The target is a bacterial host attachment protein.

Target sequence: MKKNTGLWIDHKDALLVSIEGESVVVQRVPSEAESHFRPSGGWKSSGTSVAQSISKEQTADESRKHQYQAFYKKVMALLGDSSGIALFGPGEAKIELAKAISKVGSLHEKVKAVEVCDRMTEKQFIAKVKSFFVI

Starting binder sequence: SRIDADAYLRRMRREVADDPELQRFLRRHERSLRRALRRAKSPAAAFIDFLFGEGDGETLAEASAEIARKMFRARDRLRAQ

This is the structural model for those sequences.
Amino acid sequence: MKKNTGLWIDHKDALLVSIEGESVVVQRVPSEAESHFRPSGGWKSSGTSVAQSISKEQTADESRKHQYQAFYKKVMALLGDSSGIALFGPGEAKIELAKAISKVGSLHEKVKAVEVCDRMTEKQFIAKVKSFFVI
Amino acid sequence: SRIDADAYLRRMRREVADDPELQRFLRRHERSLRRALRRAKSPAAAFIDFLFGEGDGETLAEASAEIARKMFRARDRLRAQ
Repeated sequence: MKKNTGLWIDHKDALLVSIEGESVVVQRVPSEAESHFRPSGGWKSSGTSVAQSISKEQTADESRKHQYQAFYKKVMALLGDSSGIALFGPGEAKIELAKAISKVGSLHEKVKAVEVCDRMTEKQFIAKVKSFFVI
Repeated sequence: SRIDADAYLRRMRREVADDPELQRFLRRHERSLRRALRRAKSPAAAFIDFLFGEGDGETLAEASAEIARKMFRARDRLRAQ
């Protein structure tokens, strides 16, 4: 029996819709990176030179990507028994997840799509996943 | 477990021969795909690196979801042969 999973992902959360026959299972996985990485408001780095600003941005970028690794592992654990996988999202999270999946032999051949998709309602996304896999 | 990139590309060119848009896309990015195939453990991993790797892959995937879907389908058809 084939289980197909479409997921919508950004850096804040992932919404997984798995379809097997007539069964539809919806799961939500929050990313914890943003709450851990930078408090709301308050202090900001005050780099005034271009060289310092570029160096700080590169270092912050690398730290942020490492924080998302745990998030992607959680999502990939939920994909382990899928026969087909379609990734959706508005930004780089779907691409970062696809790259993580490409390193996992049991998952990488199952990726069928990686597409830009703006945030939509849960009901809209369930419909999108059903339409994608009913072909 | 090593992919013969040139043999794979010959099969892929035949597979997409009836789709001029996909032919043009493959011709334009053949060097990038060959590079990905030589580095990857499988064609599936190569396609992810090709479409979403350095520079051109990411841009092309975002600009043309339909082409990416067609490429994944062509990959899957070759696997089934």

All structures and binding effects described here are computed predictions, not measurements.

## Trial 1

Q: Asp76, in helix 5 of the binder, forms a salt bridge with target Lys112. What does the mutation Asp76→Glu do?

A: Predicted binding is reduced, so the starting design remains the parent, the best design so far and the base for the next trial. The variant has no reliable bound structure. Glutamate keeps the negative charge, which suggests that its extra length suits this site less well.

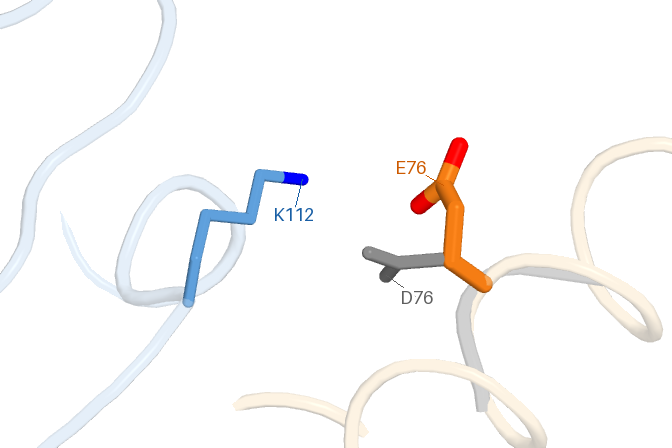
Asp76→Glu overlaid on the parent's pose beside target Lys112, with the old side chain gray, the new one orange and the target blue. Only one of the repeated predictions is pictured each time, with dashes for its possible hydrogen bonds; the text counts only contacts that most of the models share.

## Trial 2

Q: Binder Ile48, in helix 3, rests against target Ala98, Ser102 and Val111. Arg69, in helix 5, pairs with target Glu115 and touches Phe132. How does Ile48→Ser/Arg69→Trp fare?

A: The pair is predicted to be harmful and is dropped. Where this variant would sit is uncertain. Serine offers less nonpolar surface and tryptophan cannot form a salt bridge, so either mutation could be responsible.

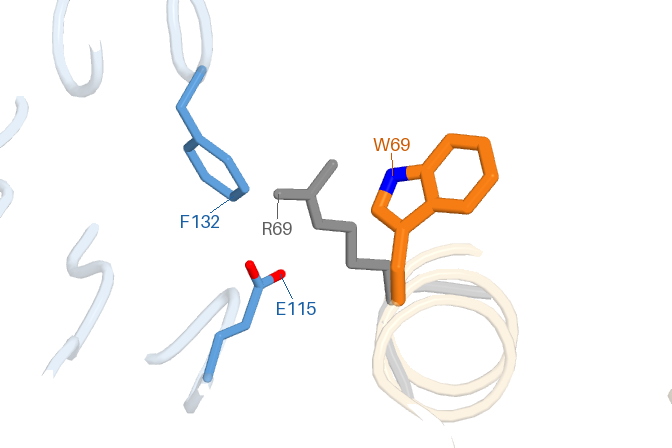
Arg69→Trp overlaid on the parent's pose, with target Glu115 and Phe132.

## Trial 3

Q: Neither Glu54, in a binder loop, nor Ala68, in helix 5, touches the target consistently. What follows from Glu54→Asp/Ala68→Asn?

A: Predicted affinity rises, and this design becomes the parent. Asn68 hydrogen-bonds to the backbone of target Val114, while Asp54 stays out of contact. An amide can engage a backbone as alanine's methyl group cannot, which may explain the gain, though the two mutations are not tested separately.

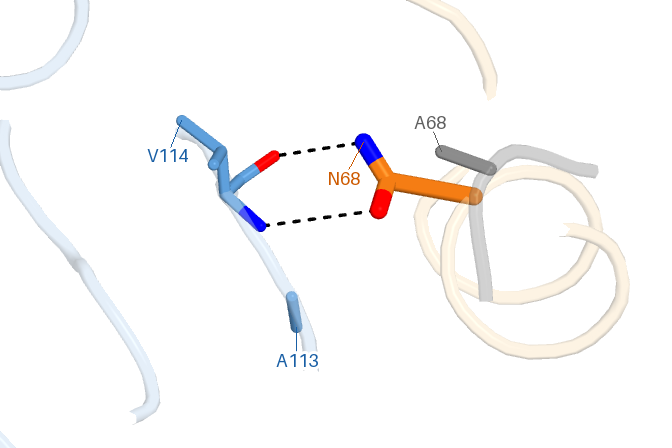
Ala68→Asn with target Ala113 and Val114.

## Trial 4

Q: In binder helix 3, Phe47 makes no lasting target contact, whereas Phe52 lies against target Ile95 and Val114 and has a backbone hydrogen bond to Lys99. What is the effect of Phe47→Pro/Phe52→Ala?

A: It is computed to be strongly unfavorable, and the parent stays. No dependable complex emerges. Removing the ring at position 52 may cost nonpolar contact, but its share cannot be separated here from the proline's.

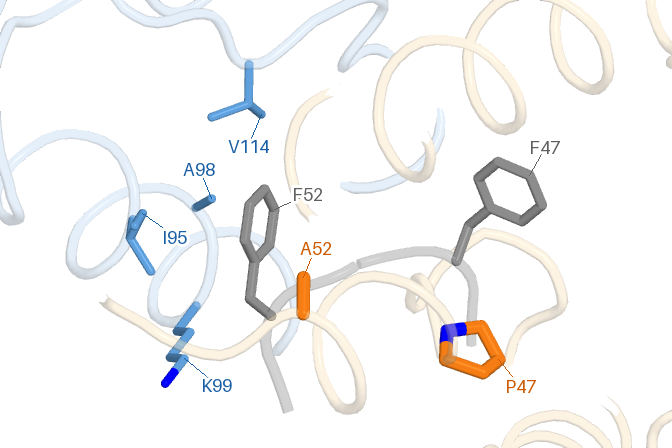
Phe47→Pro/Phe52→Ala overlaid on the parent's pose, with target Ile95, Ala98, Lys99 and Val114.

## Trial 5

Q: What happens with Phe52→Ala alone, which removes the binder ring that meets target Ile95 and Val114?

A: Predicted affinity falls sharply, and the mutation is set aside. The binder cannot be placed with confidence. This parent appears to rely on a sizable side chain covering those two nonpolar target residues, and the loss needs no help from a proline.

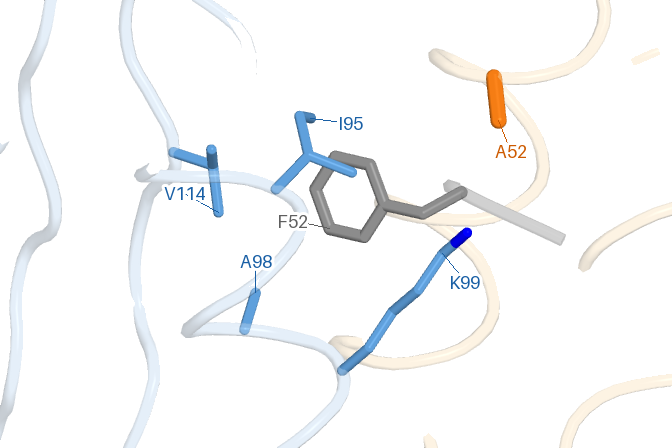
Phe52→Ala with target Ile95, Ala98, Lys99 and Val114.

## Trial 6

Q: Binder Asp49, in helix 3, has no regular target partner. Phe72, in helix 5, lies across target Val111, Lys112 and Ala113. What comes of Asp49→Ser/Phe72→Arg?

A: The pair is predicted to diminish binding greatly and is not kept. Its contacts are unresolved. Arginine would bring a positive charge onto a largely nonpolar patch beside target Lys112, a plausible cause, although Ser49 may contribute.

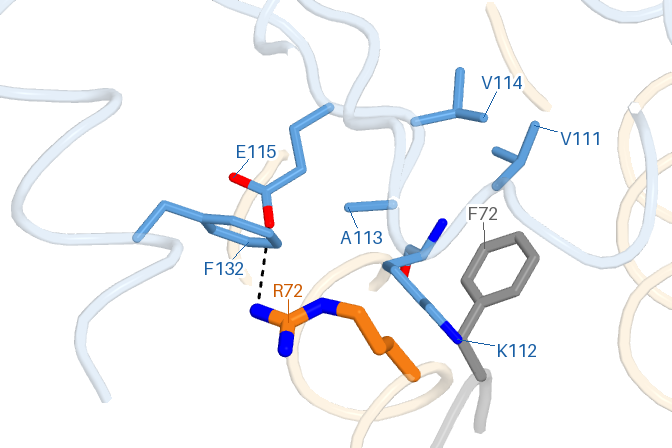
Phe72→Arg with target Val111 through Glu115 and Phe132.

## Trial 7

Q: Binder Phe52 meets target Ile95, Val114 and Lys99, and Phe72 covers target Val111 through Ala113. How does the design respond to Phe52→Leu/Phe72→Trp?

A: Predicted binding is essentially unchanged, so the parent is retained. Leu52 touches target Ile95 and Ala98, while Trp72 keeps the old ring's partners and adds Val114. The hydrogen bond to target Lys99 goes, as does binder Ala65's contact with target Glu115. Both replacements are hydrophobic, and the larger may compensate for the smaller.

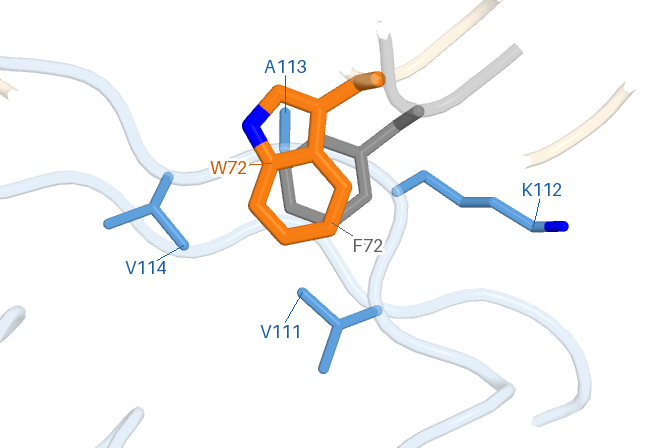
Phe72→Trp with target Val111, Lys112, Ala113 and Val114.

## Trial 8

Q: Binder Arg69 forms a salt bridge with target Glu115 and leans on Phe132, while binder Asp76 pairs with target Lys112. What does Arg69→Lys/Asp76→Trp do?

A: Predicted binding is greatly reduced, and the parent stands. The variant finds no well-defined position. Tryptophan cannot pair with target Lys112 by charge, and lysine, though positive, lacks arginine's flat, hydrogen-bonding guanidinium group. Either difference could matter.

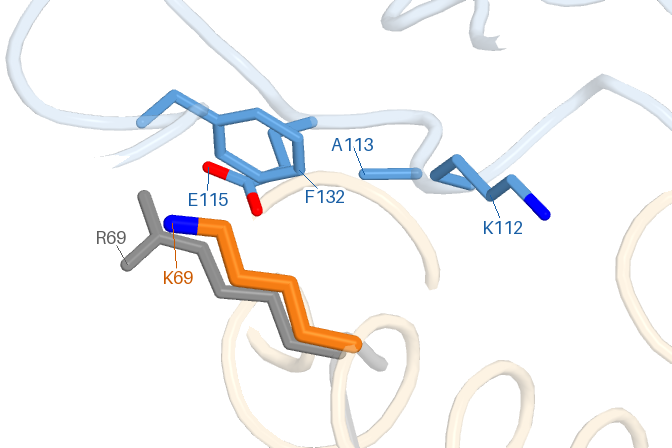
Arg69→Lys overlaid on the parent's pose, with target Lys112, Ala113, Glu115 and Phe132.

## Trial 9

Q: Binder Met12 (helix 1), Gly53 (a loop) and Ile67 (helix 5) lack consistent target contacts, while Phe72 covers target Val111 through Ala113. What results from Met12→Ala/Gly53→Arg/Ile67→Ala/Phe72→Ala?

A: The set is predicted to be very harmful and is discarded. No trustworthy bound arrangement appears. Alanine probably leaves much of the ring's patch uncovered, and the other mutations might also disturb the binder's own fold.

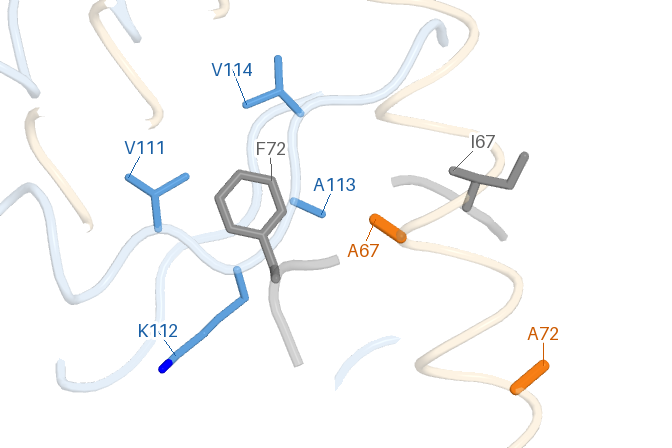
Ile67→Ala/Phe72→Ala overlaid on the parent's pose, with target Val111 through Val114.

## Trial 10

Q: Binder Ile48 contacts target Ala98, Ser102 and Val111, and Glu62 (helix 4) pairs with target Lys94. Arg75 (helix 5) hydrogen-bonds to the target backbone at Glu109 and Val111, while His29 (helix 2) has no steady partner. How does His29→Asn/Ile48→Ala/Glu62→Asp/Arg75→Tyr fare?

A: Predicted affinity falls steeply, and none of these is kept. The complex is too uncertain to inspect. Less nonpolar bulk at 48, a shorter reach at 62 and the loss of arginine's hydrogen bonds are all possible causes.

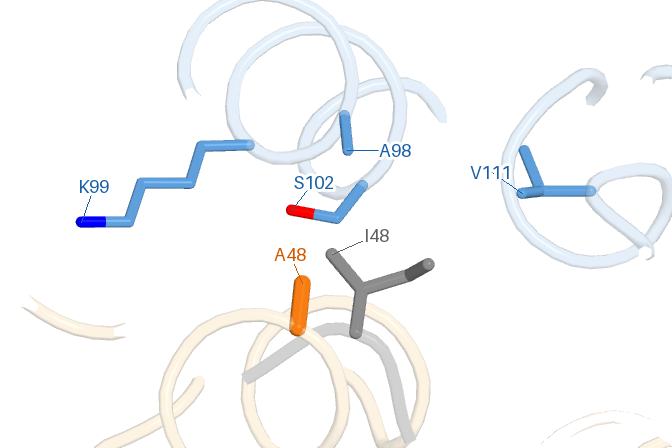
Ile48→Ala with target Ala98, Lys99, Ser102 and Val111.

## Trial 11

Q: In binder helix 5, Ala65 touches target Glu115, and Arg75 bonds to the target backbone near the similarly charged Lys112. What follows from Ala65→Asn/Arg75→Ala?

A: The pair is predicted to be harmless but brings no gain, so the parent stays. Asn65 contacts target Glu115 and Val116 and hydrogen-bonds to the Val116 backbone, while Ala75 loses touch with the target. Binder Ser42 gains contact with target Glu109, but binder Ala44 and Asn68 lose their links to target His108 and Val114, respectively. Gains and losses may roughly cancel.

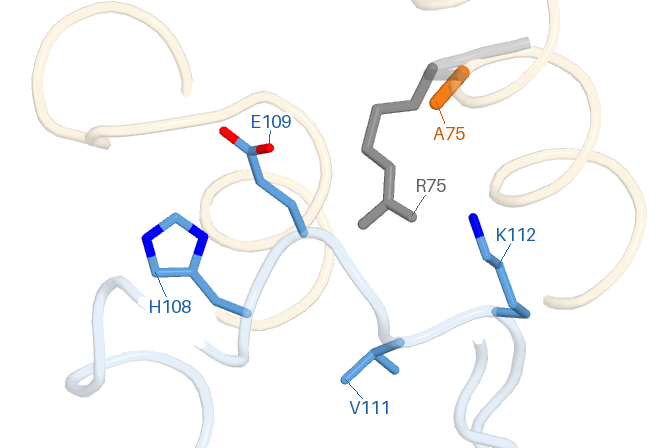
Arg75→Ala with target His108, Glu109, Val111 and Lys112.

## Trial 12

Q: Binder Arg69 lies along target Glu115 and Phe132, forming a salt bridge with the former. What is the effect of Arg69→Met?

A: This single mutation is computed to be highly unfavorable and is dropped. The binder's placement becomes unreliable. Methionine is long and flexible but uncharged, so nonpolar contact alone seems unable to replace arginine's pairing with target Glu115.

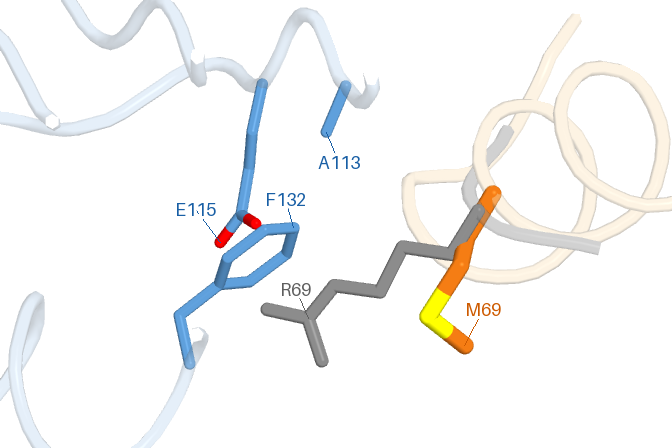
Arg69→Met with target Ala113, Glu115 and Phe132.

## Trial 13

Q: Binder Glu62 and Asp76 form salt bridges with target Lys94 and Lys112, respectively. What happens with Glu62→Ile/Asp76→Asn?

A: Predicted binding is much reduced, leaving the parent in place. No convincing complex is found. Each mutation removes a negative charge facing a target lysine, which likely matters, but their individual costs are unknown.

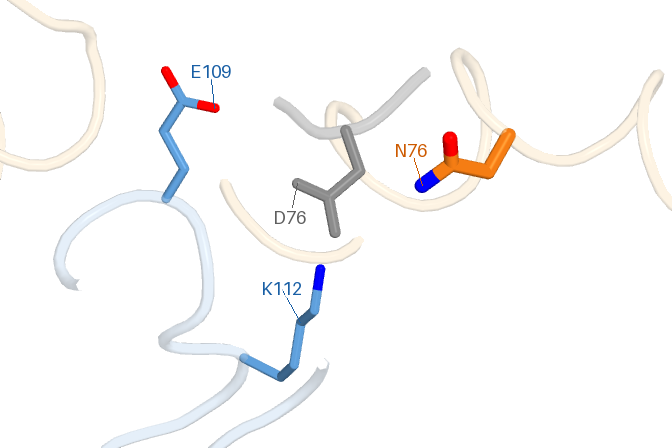
Asp76→Asn overlaid on the parent's pose, with target Glu109 and Lys112.

## Trial 14

Q: Ala63 sits in a binder loop without a lasting target contact. What does Ala63→Ser do?

A: Predicted affinity stays about level, and the parent is retained. Serine does not engage the target either, so its small hydroxyl group probably has little to influence.

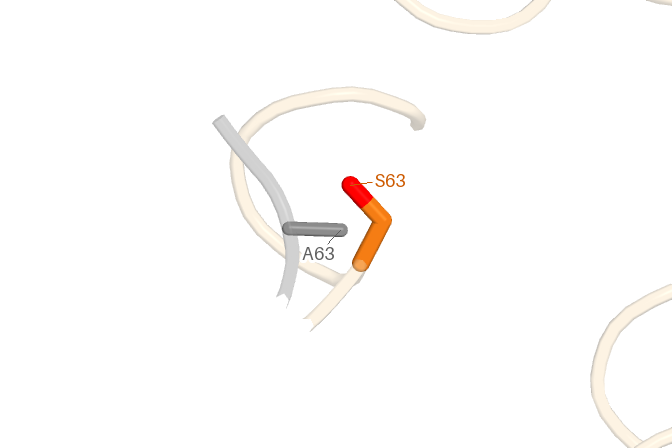
Ala63→Ser, with no target residue near enough to draw.

## Trial 15

Q: Binder Val16 (helix 1) and Ala63 have no regular target partners. Phe52 meets target Ile95, Val114 and Lys99, and in this parent Arg79 (helix 5) sits near the target's positive Lys112. What comes of Val16→Ile/Phe52→Ala/Ala63→Ser/Arg79→Ala?

A: The combination is predicted to boost binding and becomes the parent. Of the new residues, only Ala52 touches the target, at Lys99. Elsewhere, binder Ala45 meets target Ser102, binder Asp49 hydrogen-bonds to that serine, and binder Leu60 reaches target Val114.

These contacts, along with less repulsion near target Lys112, may make up for the missing ring. Phe52→Ala alone is strongly unfavorable in the predictions, so its effect evidently depends on the accompanying mutations.

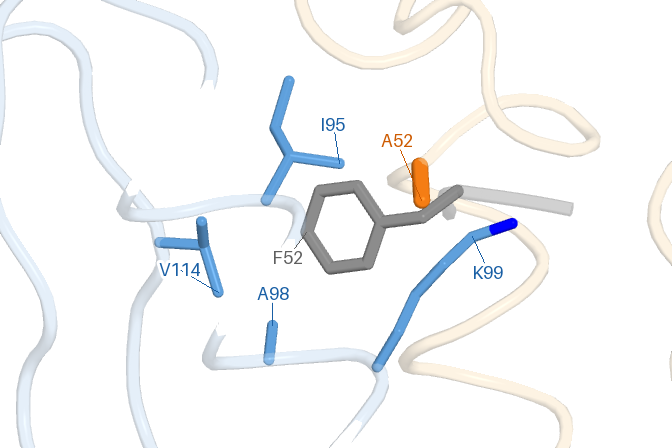
Phe52→Ala with target Ile95, Ala98, Lys99 and Val114.

## Trial 16

Q: Binder Ser42, in a loop, hydrogen-bonds to target His108, and Ile48 nestles among target Ala98, Ser102, His108 and Val111. Ala52 touches target Lys99, and Arg69 engages target Glu115 and Phe132. How does Ser42→Gln/Ile48→Val/Ala52→Leu/Arg69→Phe fare?

A: Predicted affinity falls a long way, and the set is rejected. The new contacts cannot be read reliably. Losing the charge at 69 could be enough, judging by Arg69→Met, though the three changes in size may add to it.

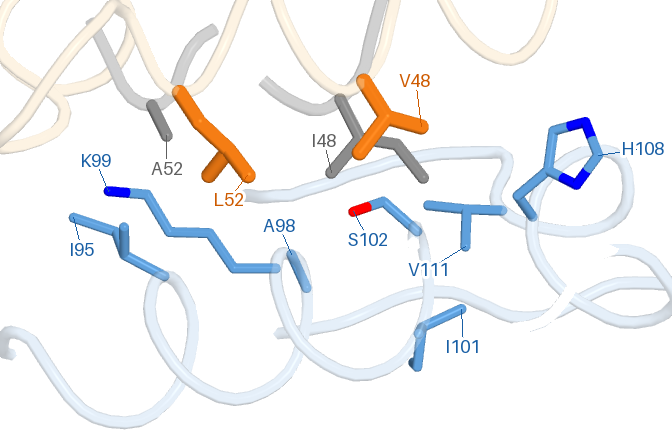
Ile48→Val/Ala52→Leu with target Ile95, Ala98, Lys99, Ile101, Ser102, His108 and Val111.

## Trial 17

Q: Binder Arg69 still meets target Glu115 and Phe132, and Phe72 covers target Val111 through Ala113. What results from Arg69→Tyr/Phe72→Gln?

A: The pair is computed to be strongly unfavorable, so the parent stays. The bound geometry is uncertain. Both sites probably lose their chemical match, since tyrosine offers the target's glutamate no positive charge and glutamine puts a polar amide where a hydrophobic ring sat.

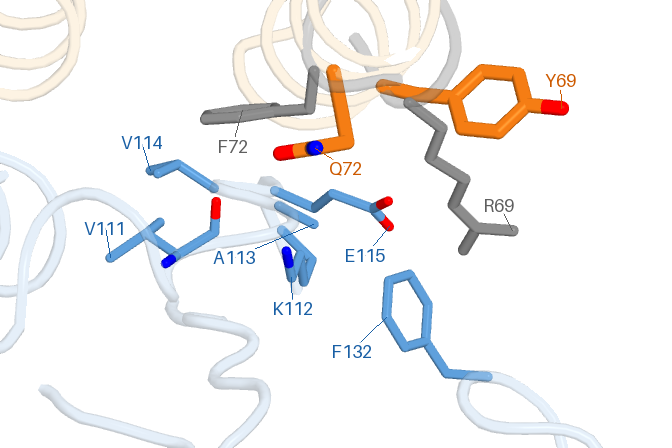
Arg69→Tyr/Phe72→Gln overlaid on the parent's pose, with target Val111 through Glu115 and Phe132.

## Trial 18

Q: In binder helix 3, Phe47 has no consistent target contact, and Asp49 now hydrogen-bonds to target Ser102. What is the effect of Phe47→Ile/Asp49→Leu?

A: Predicted binding is improved, and both mutations pass into the new parent. Leu49 rests against target Lys99 and Ser102, binder Leu60 adds a contact with target Val116, and Ile47 stays off the interface. Nonpolar contact may be worth more here than the hydrogen bond, although Ile47 could help indirectly.

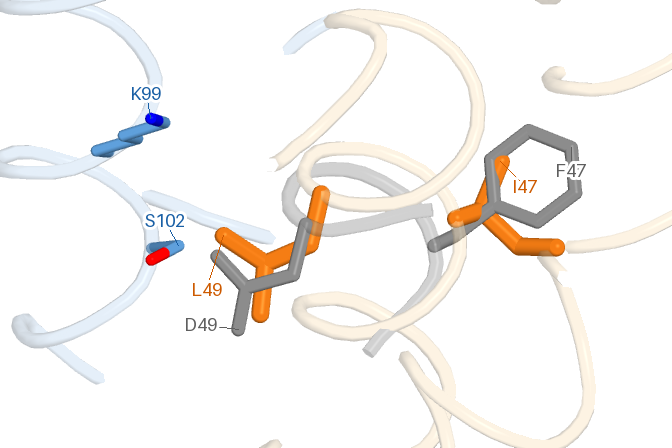
Phe47→Ile/Asp49→Leu with target Lys99 and Ser102.

## Trial 19

Q: Binder Ile47, in helix 3, has no lasting partner on the target. What does Ile47→Pro do?

A: It is predicted to be helpful and is kept. Pro47 has no target partner either, so the contacts do not explain the gain. Proline often disrupts helices but is more easily accommodated near their beginnings, and here it may subtly adjust the backbone.

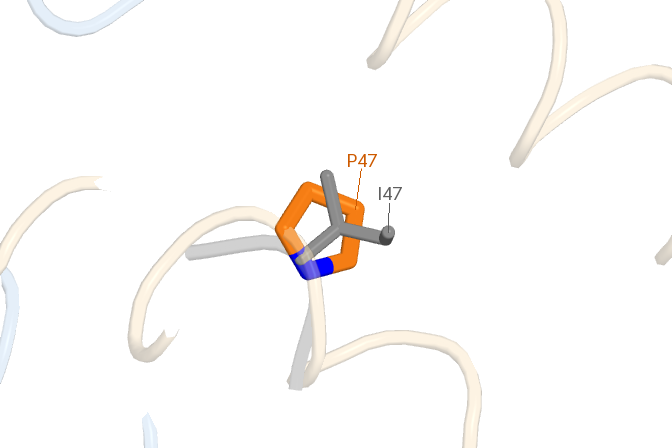
Ile47→Pro, with no target residue near enough to draw.

## The final design

The design from trial 19 is the best overall, with a confidently modelled interface and predicted binding far better than at the start. It carries Val16→Ile/Phe47→Pro/Asp49→Leu/Phe52→Ala/Glu54→Asp/Ala63→Ser/Ala68→Asn/Arg79→Ala.

Final binder sequence: SRIDADAYLRRMRREIADDPELQRFLRRHERSLRRALRRAKSPAAAPILFLAGDGDGETLAESSAEINRKMFRARDRLAAQ

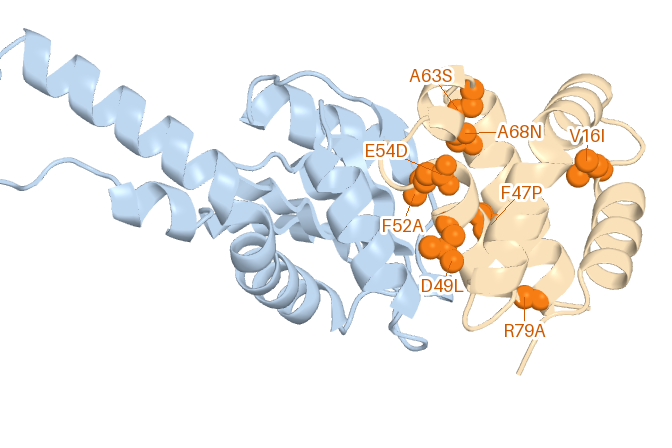
The whole final complex, with the target pale blue, the binder pale orange and side chains that differ from the start as orange spheres.

## What this target wants

On binder helix 5, the predictions favor a large aromatic residue between two charges. Arg69 pairs with target Glu115 beside Phe132, Phe72 covers target Val111 through Val114, and Asp76 pairs with target Lys112. Single mutations support arginine over methionine at 69 and aspartate over glutamate at 76. The case for a ring at 72 rests on combined mutations, one of which tolerates tryptophan. Binder Arg75 adds hydrogen bonds to the target backbone, though alanine is tolerated there alongside Asn65.

Elsewhere, the predictions favor mostly nonpolar side chains. Binder Ile48 sits among target Ala98, Ser102, His108 and Val111, flanked by binder Ala44, Ala45, Leu49 and Ala52. Leu60 covers target Val114 and Val116, and the small, polar Ser42 hydrogen-bonds to target His108. Proline is favored over isoleucine at binder position 47 without touching the target.

The designs with poorer predicted binding suggest avoiding a loss of charge at 69 or 76, a small or polar residue at 72, and a smaller one at 48. Trimming Phe52 to alanine is unfavorable alone and is favored only within a set of mutations that brings new contacts elsewhere.